A tyrosine on a loop stands at one end of this binding site, on a SWIM-type domain-containing protein from Caldisphaera. Every structure and outcome here is computed, and the estimated effects on binding have not been tested by experiment.

Target sequence: MLSNSKENQKIYEINENSFIEIPSSWSKRVNEIGLSNRFILISKYPELWVYMGKHGDHLILSSKGSPLYCSCKGFRMQIEKRTYKGCSHTYALKIAIKSNRFRDLSGKITISDLNKIIEEIMEMDYSSYLREILVKHEIS

Starting binder, a 69-residue minibinder: DDEATRRARRLVRRAKRELEEWLEENGDADDEIVRFLLAFLEELDSSSADTGRYGVLARILLRILRFLR

This is the structural model for those sequences.
Amino acid sequence: MLSNSKENQKIYEINENSFIEIPSSWSKRVNEIGLSNRFILISKYPELWVYMGKHGDHLILSSKGSPLYCSCKGFRMQIEKRTYKGCSHTYALKIAIKSNRFRDLSGKITISDLNKIIEEIMEMDYSSYLREILVKHEIS
Amino acid sequence: DDEATRRARRLVRRAKRELEEWLEENGDADDEIVRFLLAFLEELDSSSADTGRYGVLARILLRILRFLR
Repeated sequence: MLSNSKENQKIYEINENSFIEIPSSWSKRVNEIGLSNRFILISKYPELWVYMGKHGDHLILSSKGSPLYCSCKGFRMQIEKRTYKGCSHTYALKIAIKSNRFRDLSGKITISDLNKIIEEIMEMDYSSYLREILVKHEIS
Repeated sequence: DDEATRRARRLVRRAKRELEEWLEENGDADDEIVRFLLAFLEELDSSSADTGRYGVLARILLRILRFLR
């Protein structure tokens, strides 16, 4: 069939590390988030991302580009209800990766830096330390 | 970083133990969560010279298990 550079990709069943096809009402928001340049790759092995959101930072774990976990409230509520449909951040990450709309800090931070960022996000939904690192690297 | 690595190893062992206990109690749950947790276990079981980074995975898994209680 002809090469289709657009939208034959669907987020499928969880058993493939994929999420359900996104609701149509989310598509505008997902694209805005995915193209926002708010995704930071902080580790490649394991693959860890931070989404620096308006209402808090979210930690995202992925494997081979497929999101597995997000620390946001929406994803947490799905886990608590024993469902697993994903959140706008996990869908948007696939767009950010595909569009190369992210910053890669994974080769620029130490394990100690990484642990501190993660601790701050998991405890407070915000990492001031990450912002300090980003400022330093924007200057250099 | 020897100390950070030792802490990470302890966290990984604890997370695997708690996951095993959860699966024992909930192993009949045939759902997306079990598949997700098994995929997470595979990531924890990956060999790596950098066990400090896998301490992060252990912390995430322990947090997920709290949401399931």

That tyrosine is the target's Tyr84, which meets the binder's second helix. The binder's third helix lies along a largely nonpolar surface that includes the target's Pro46, Leu48, Tyr69 and Ile118. All changes are made in the binder, each on the best design so far.

## Variant 1

What does E32M+R35L, in the second helix, do?

Result: The modelled interface deteriorates sharply, and no reliable binding pose emerges. The binder's Glu32 lay against the target's Tyr84 and hydrogen-bonded to its backbone, while Arg35 had no stable partner. Losing that bond may matter, but either change could be responsible.

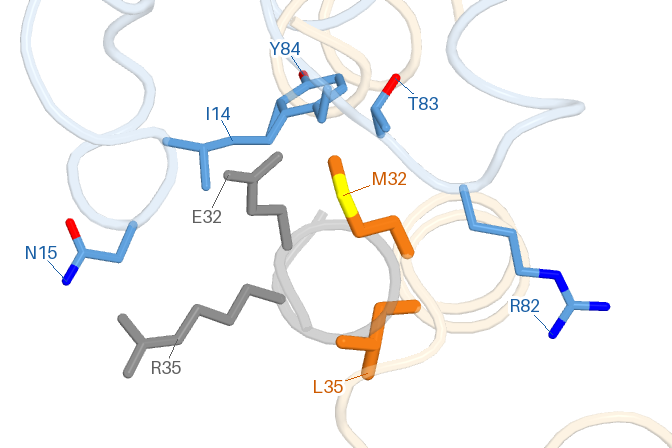
E32M+R35L overlaid on the earlier pose near Ile14 and Tyr84, with old side chains gray, new ones orange and target residues blue. Here and below, any dashes link polar atoms that lie close in one sampled model; only those that persist from model to model count as bonds in the text.

## Variant 2

How does R35Y+V56Q, spanning the second and third helices, fare?

Result: It scores far below the start, with no dependable pose. Binder Arg35 had no lasting contact, but Val56 rested on the target's Leu48 and Ile118, where a polar glutamine plausibly fits poorly.

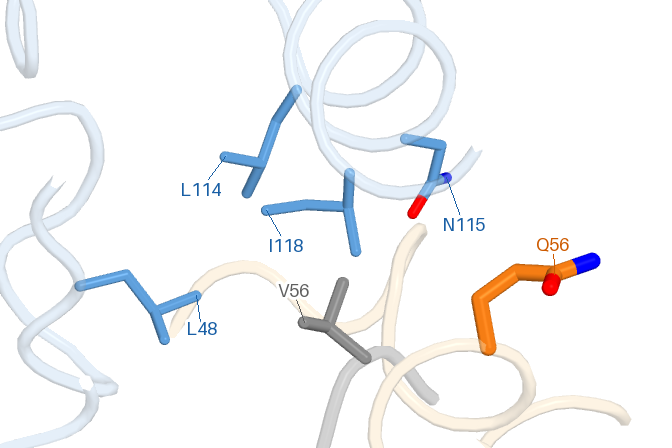
V56Q overlaid on the earlier pose, with target Leu48 and Ile118.

## Variant 3

What follows from R53W+I60F in the third helix?

Result: The pair is predicted to be very damaging, leaving the binder's placement uncertain. Its Arg53 lay on the target's Ile111 and Leu114, and Ile60 on Leu59, Tyr69 and Met122. Either aromatic ring might crowd these surfaces.

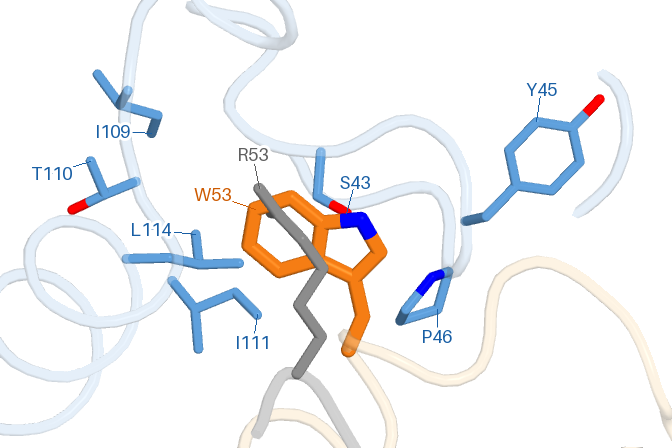
R53W beside target Tyr45, Ile111 and Leu114.

## Variant 4

Where does F40E+R53L, in the second and third helices, rank?

Result: It ranks far lower and has no convincing pose. Binder Phe40 covered the target's Leu61, a poor partner for a charged glutamate. Arg53 also leaves target Ile111 and Leu114, so the cause stays ambiguous.

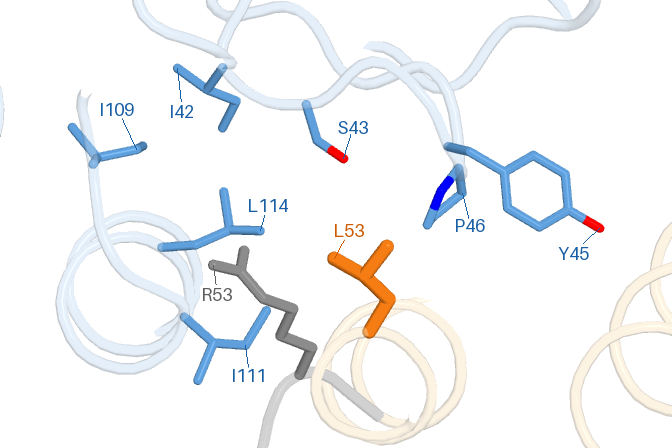
R53L beside target Tyr45, Ile111 and Leu114.

## Variant 5

How does the third helix respond to R59V+F67Y?

Result: The pair is predicted to be tolerated, ranking about level with the start, which is retained. Binder Val59 gives up arginine's hydrogen bond to the target's Asn115 and only grazes Met122. Tyr67 keeps phenylalanine's contact with target Arg76 and adds Ile79, perhaps offsetting that loss and others along the second helix.

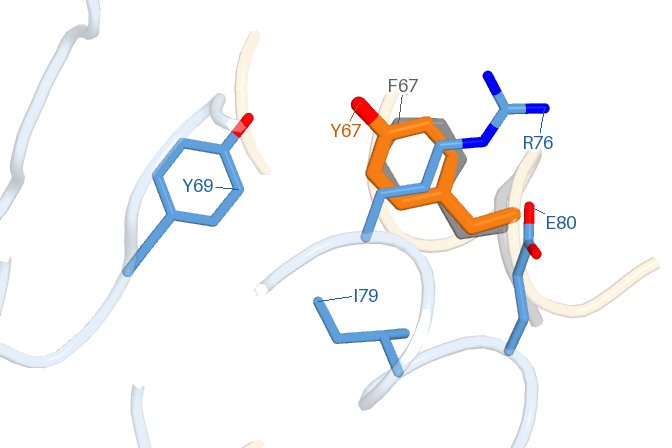
F67Y with target Tyr69, Arg76 and Ile79.

## Variant 6

What happens with L57K+I64R in the third helix?

Result: The modelled interface deteriorates severely, with no trustworthy pose. Binder Leu57 sat on the target's Pro46 and Leu61, and Ile64 on Tyr69 and Ile79. Burying positive charges against these groups is probably costly.

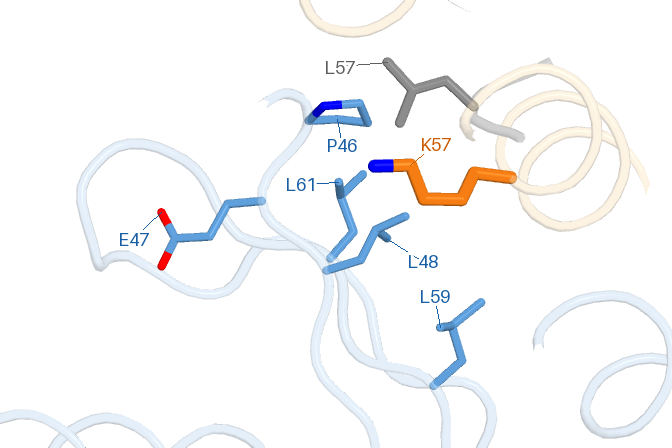
L57K overlaid on the earlier pose, with target Pro46 and Leu61.

## Variant 7

What comes of E32D+Y54D, in the second and third helices?

Result: The modelled interface improves, and both changes are carried forward. Binder Asp32 still touches the target's Tyr84, though without the backbone hydrogen bond, and Asp54 abandons tyrosine's contact with target Pro46. The binder shifts, shedding some contacts while its Asp31 gains a salt bridge to target Arg82 and its Ile33 reaches Tyr84. This repositioning may explain the gain, which cannot be assigned to either change alone.

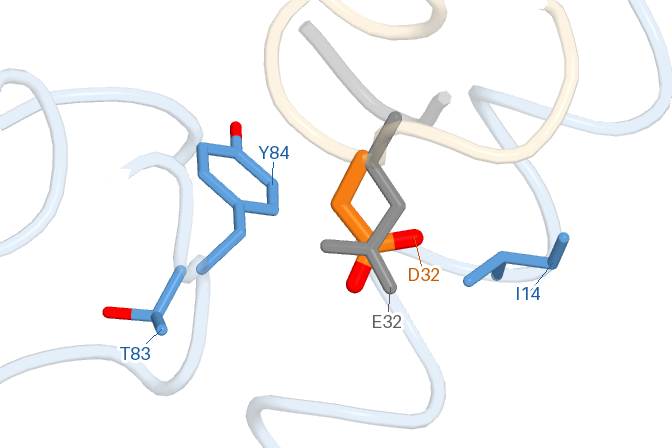
E32D beside target Ile14 and Tyr84.

## Variant 8

How does I64M+F67R, late in the third helix, compare?

Result: It scores far below variant 7. The binder moves, and its Met64 keeps the target's Tyr69 but loses Ile79. Arg67 puts a positive charge near target Arg76, where phenylalanine had rested, so repulsion probably contributes.

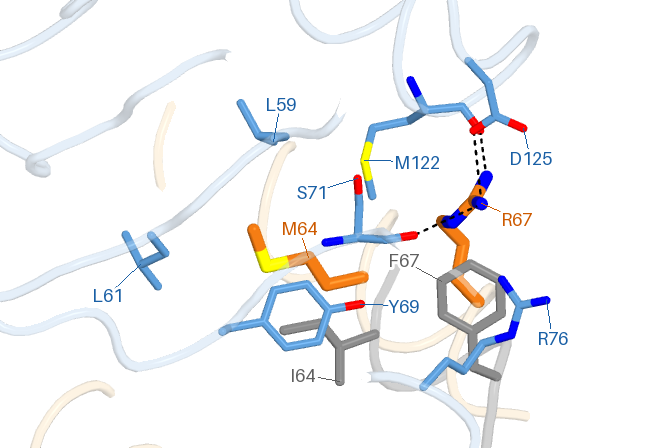
I64M+F67R with target Tyr69 and Arg76.

## Variant 9

What is the effect of L68I at the end of the third helix?

Result: The variant ranks lower. Both binder side chains touch the target's Ile79, and more contacts appear elsewhere than disappear, so contacts do not explain the decline. Isoleucine's weaker preference for helices might play a part.

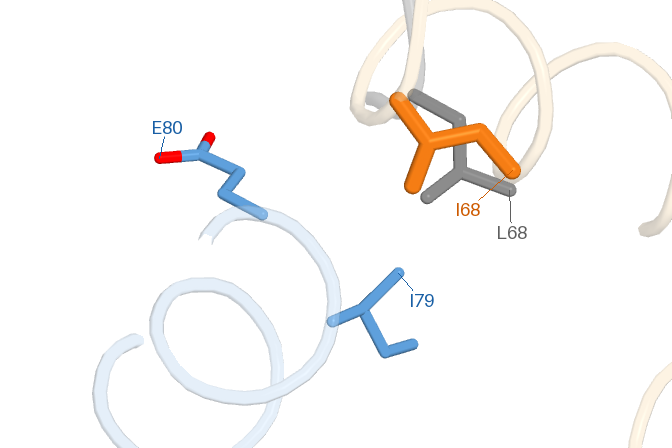
L68I beside target Ile79 and Glu80.

## Variant 10

Where does G52V+I64W, in the third helix, land?

Result: It lands far below the best design so far, without a credible pose. Binder Gly52 only brushed the target's Ile111, while Ile64 fitted against Tyr69 and Ile79. Both replacements add bulk, perhaps more than there is room for.

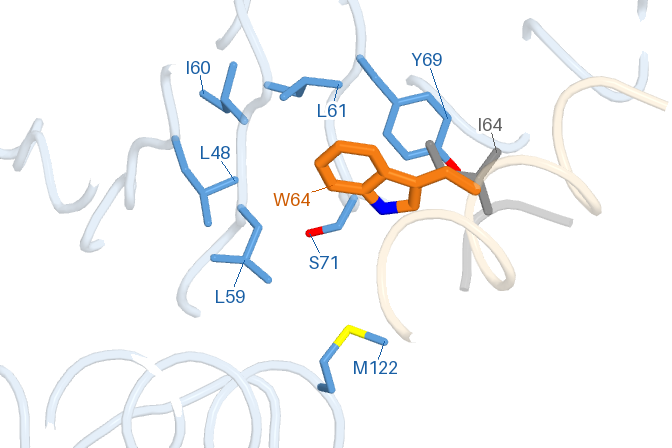
I64W among target Leu59, Tyr69 and Met122.

## Variant 11

What does D32L do in the second helix?

Result: This single change is predicted to be strongly damaging. The binder's aspartate lay against the target's Tyr84, but leucine hardly reaches it, and the pose shifts. Together with the earlier methionine, this suggests a preference for an acidic side chain here.

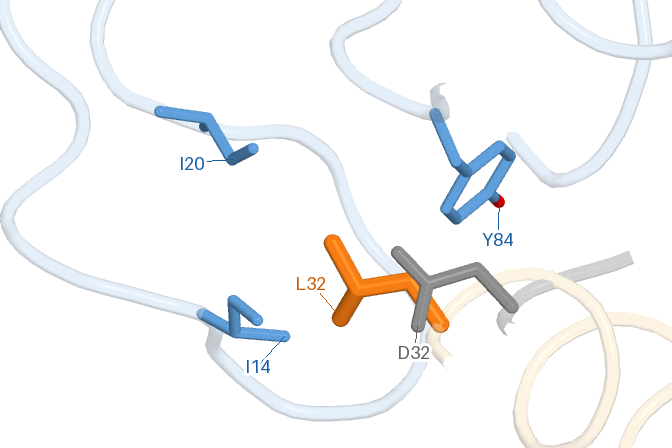
D32L with target Ile14 and Tyr84.

## Variant 12

How does R59S, midway along the third helix, fare?

Result: The modelled interface deteriorates greatly. Binder Arg59 lay along the target's Asn115 and hydrogen-bonded to it, whereas serine finds no stable partner and the binder moves. Valine was tolerated here alongside F67Y in the starting design, so arginine's value may depend on the surrounding residues and pose.

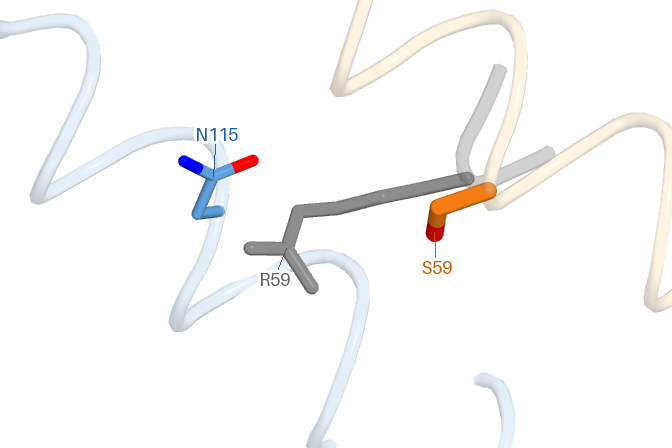
R59S near target Asn115.

## Variant 13

What follows from R35I in the second helix?

Result: It scores below variant 7. In that design, binder Arg35 has come to rest on the target's Ile11 and Ile14, and isoleucine holds neither. Arginine's long, flexible chain probably supplies reach that a short, branched one lacks.

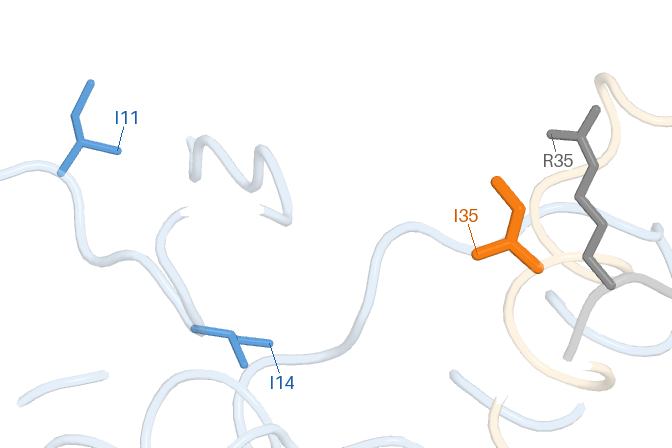
R35I with target Ile11 and Ile14.

## Variant 14

How does V56I+R63H, in the third helix, rank?

Result: It ranks about the same and is not adopted. In a shifted pose, binder Ile56 adds the target's Ile111 and Ile118 to valine's contacts with Pro46 and Leu114. His63 keeps target Met122 but loses arginine's salt bridge to Glu123. The gain and loss may cancel.

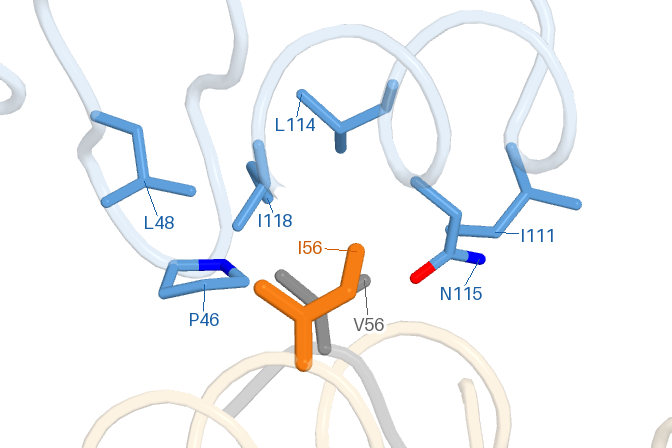
V56I among target Pro46, Ile111, Leu114 and Ile118.

## Variant 15

What happens with I60V in the middle of the third helix?

Result: The change is predicted to be advantageous and is kept. Binder Val60 retains isoleucine's contact with the target's Leu48 and trades Leu59 for Ile118, while binder Arg53 regains target Ile111. One carbon fewer may let the helix settle better, consistent with the poor showing of the pair containing phenylalanine here.

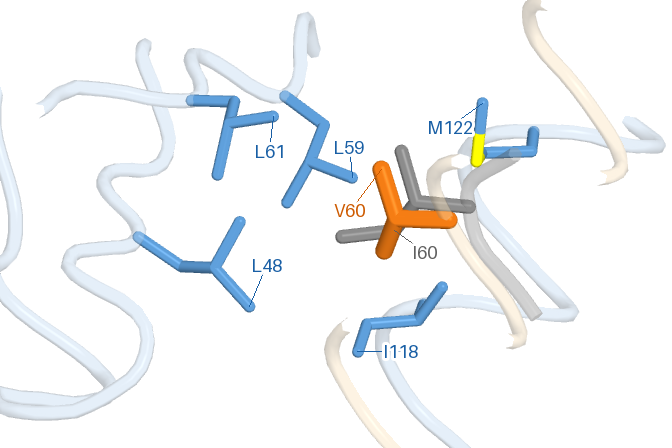
I60V with target Leu48, Leu59 and Ile118.

## Variant 16

What comes of F40Y+F67Q, in the second and third helices?

Result: It ranks higher than variant 15, and both changes are carried forward. Binder Tyr40 preserves the ring's contacts with the target's Leu61 and Leu68 and adds Ile11. Gln67 stays on target Arg76, leaves Glu80, and now touches and hydrogen-bonds to Tyr69. Either the broader contact or the new bond could account for the gain.

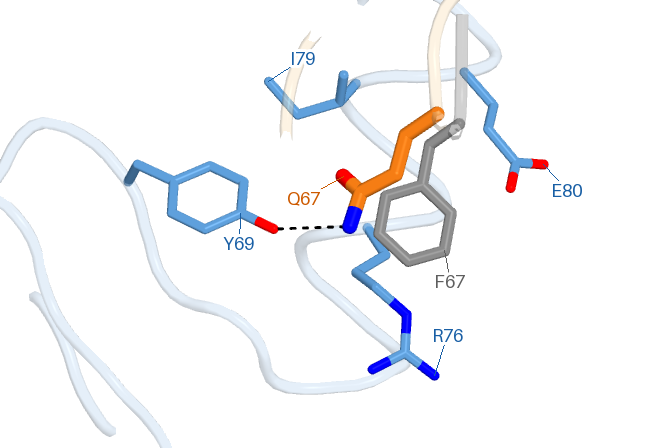
F67Q with target Tyr69, Arg76 and Glu80.

## Variant 17

How does L44M+G52L, in the second and third helices, compare?

Result: It scores far below variant 16. Binder Met44 skims the target's Tyr45, where leucine had no lasting contact, and Leu52 presses on Ile111, which glycine only brushed. The pose shifts, and binder Glu43 loses its hydrogen bond to target Tyr45. Added bulk may be displacing the binder.

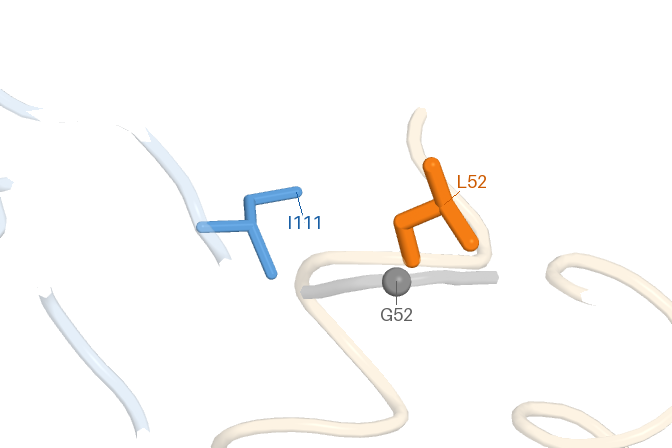
G52L beside target Ile111.

## The final design

Variant 16 is the best overall, carrying E32D+F40Y+Y54D+I60V+F67Q. It ranks far higher than the start, and its interface is predicted with confidence.

Final sequence: DDEATRRARRLVRRAKRELEEWLEENGDADDDIVRFLLAYLEELDSSSADTGRDGVLARVLLRILRQLR

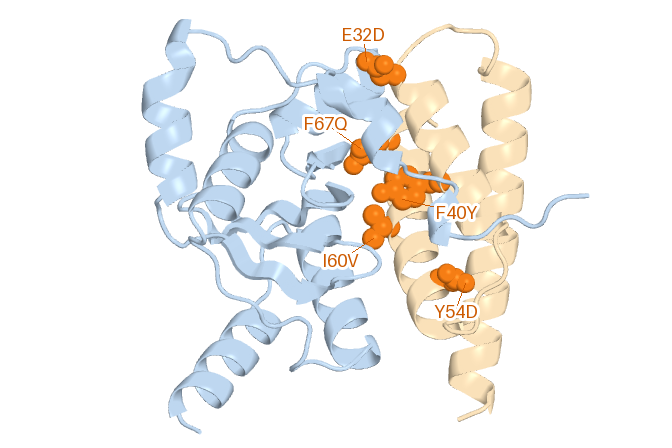
The final complex, with the target pale blue, the binder pale orange and the changed side chains as orange spheres.

## What this target wants

The predictions favor a nonpolar core of modest side chains on the binder's third helix: Val56 on the target's Pro46 and Leu114, Leu57 on Pro46, Val60 on Leu48 and Ile118, Ile64 on Tyr69, and Leu68 on Ile79. On the second helix, the aromatic rings of Phe36 and Tyr40 cover target Leu61 and Leu68.

Around that core, they favor matched polar groups. Binder Asp31 pairs with target Arg82, and Asp32 lies on Tyr84 while hydrogen-bonding to Ser18. Binder Glu43 and Asp54 hydrogen-bond to target Tyr45, and Gln67 to Tyr69. The binder's arginines supply reach: Arg35 to target Ile14, Arg53 to Ser43 and Ile111, Arg59 to Asn115 and Glu119, and Arg63 to Met122 and Glu123.

Single changes argue against leucine at binder position 32, serine at 59 and isoleucine at 35 or 68. With less certainty, since the changes came in pairs, the predictions also favor avoiding charged or strongly polar replacements in the core, extra bulk at binder positions 52, 60 and 64, and a positive charge facing the target's Arg76.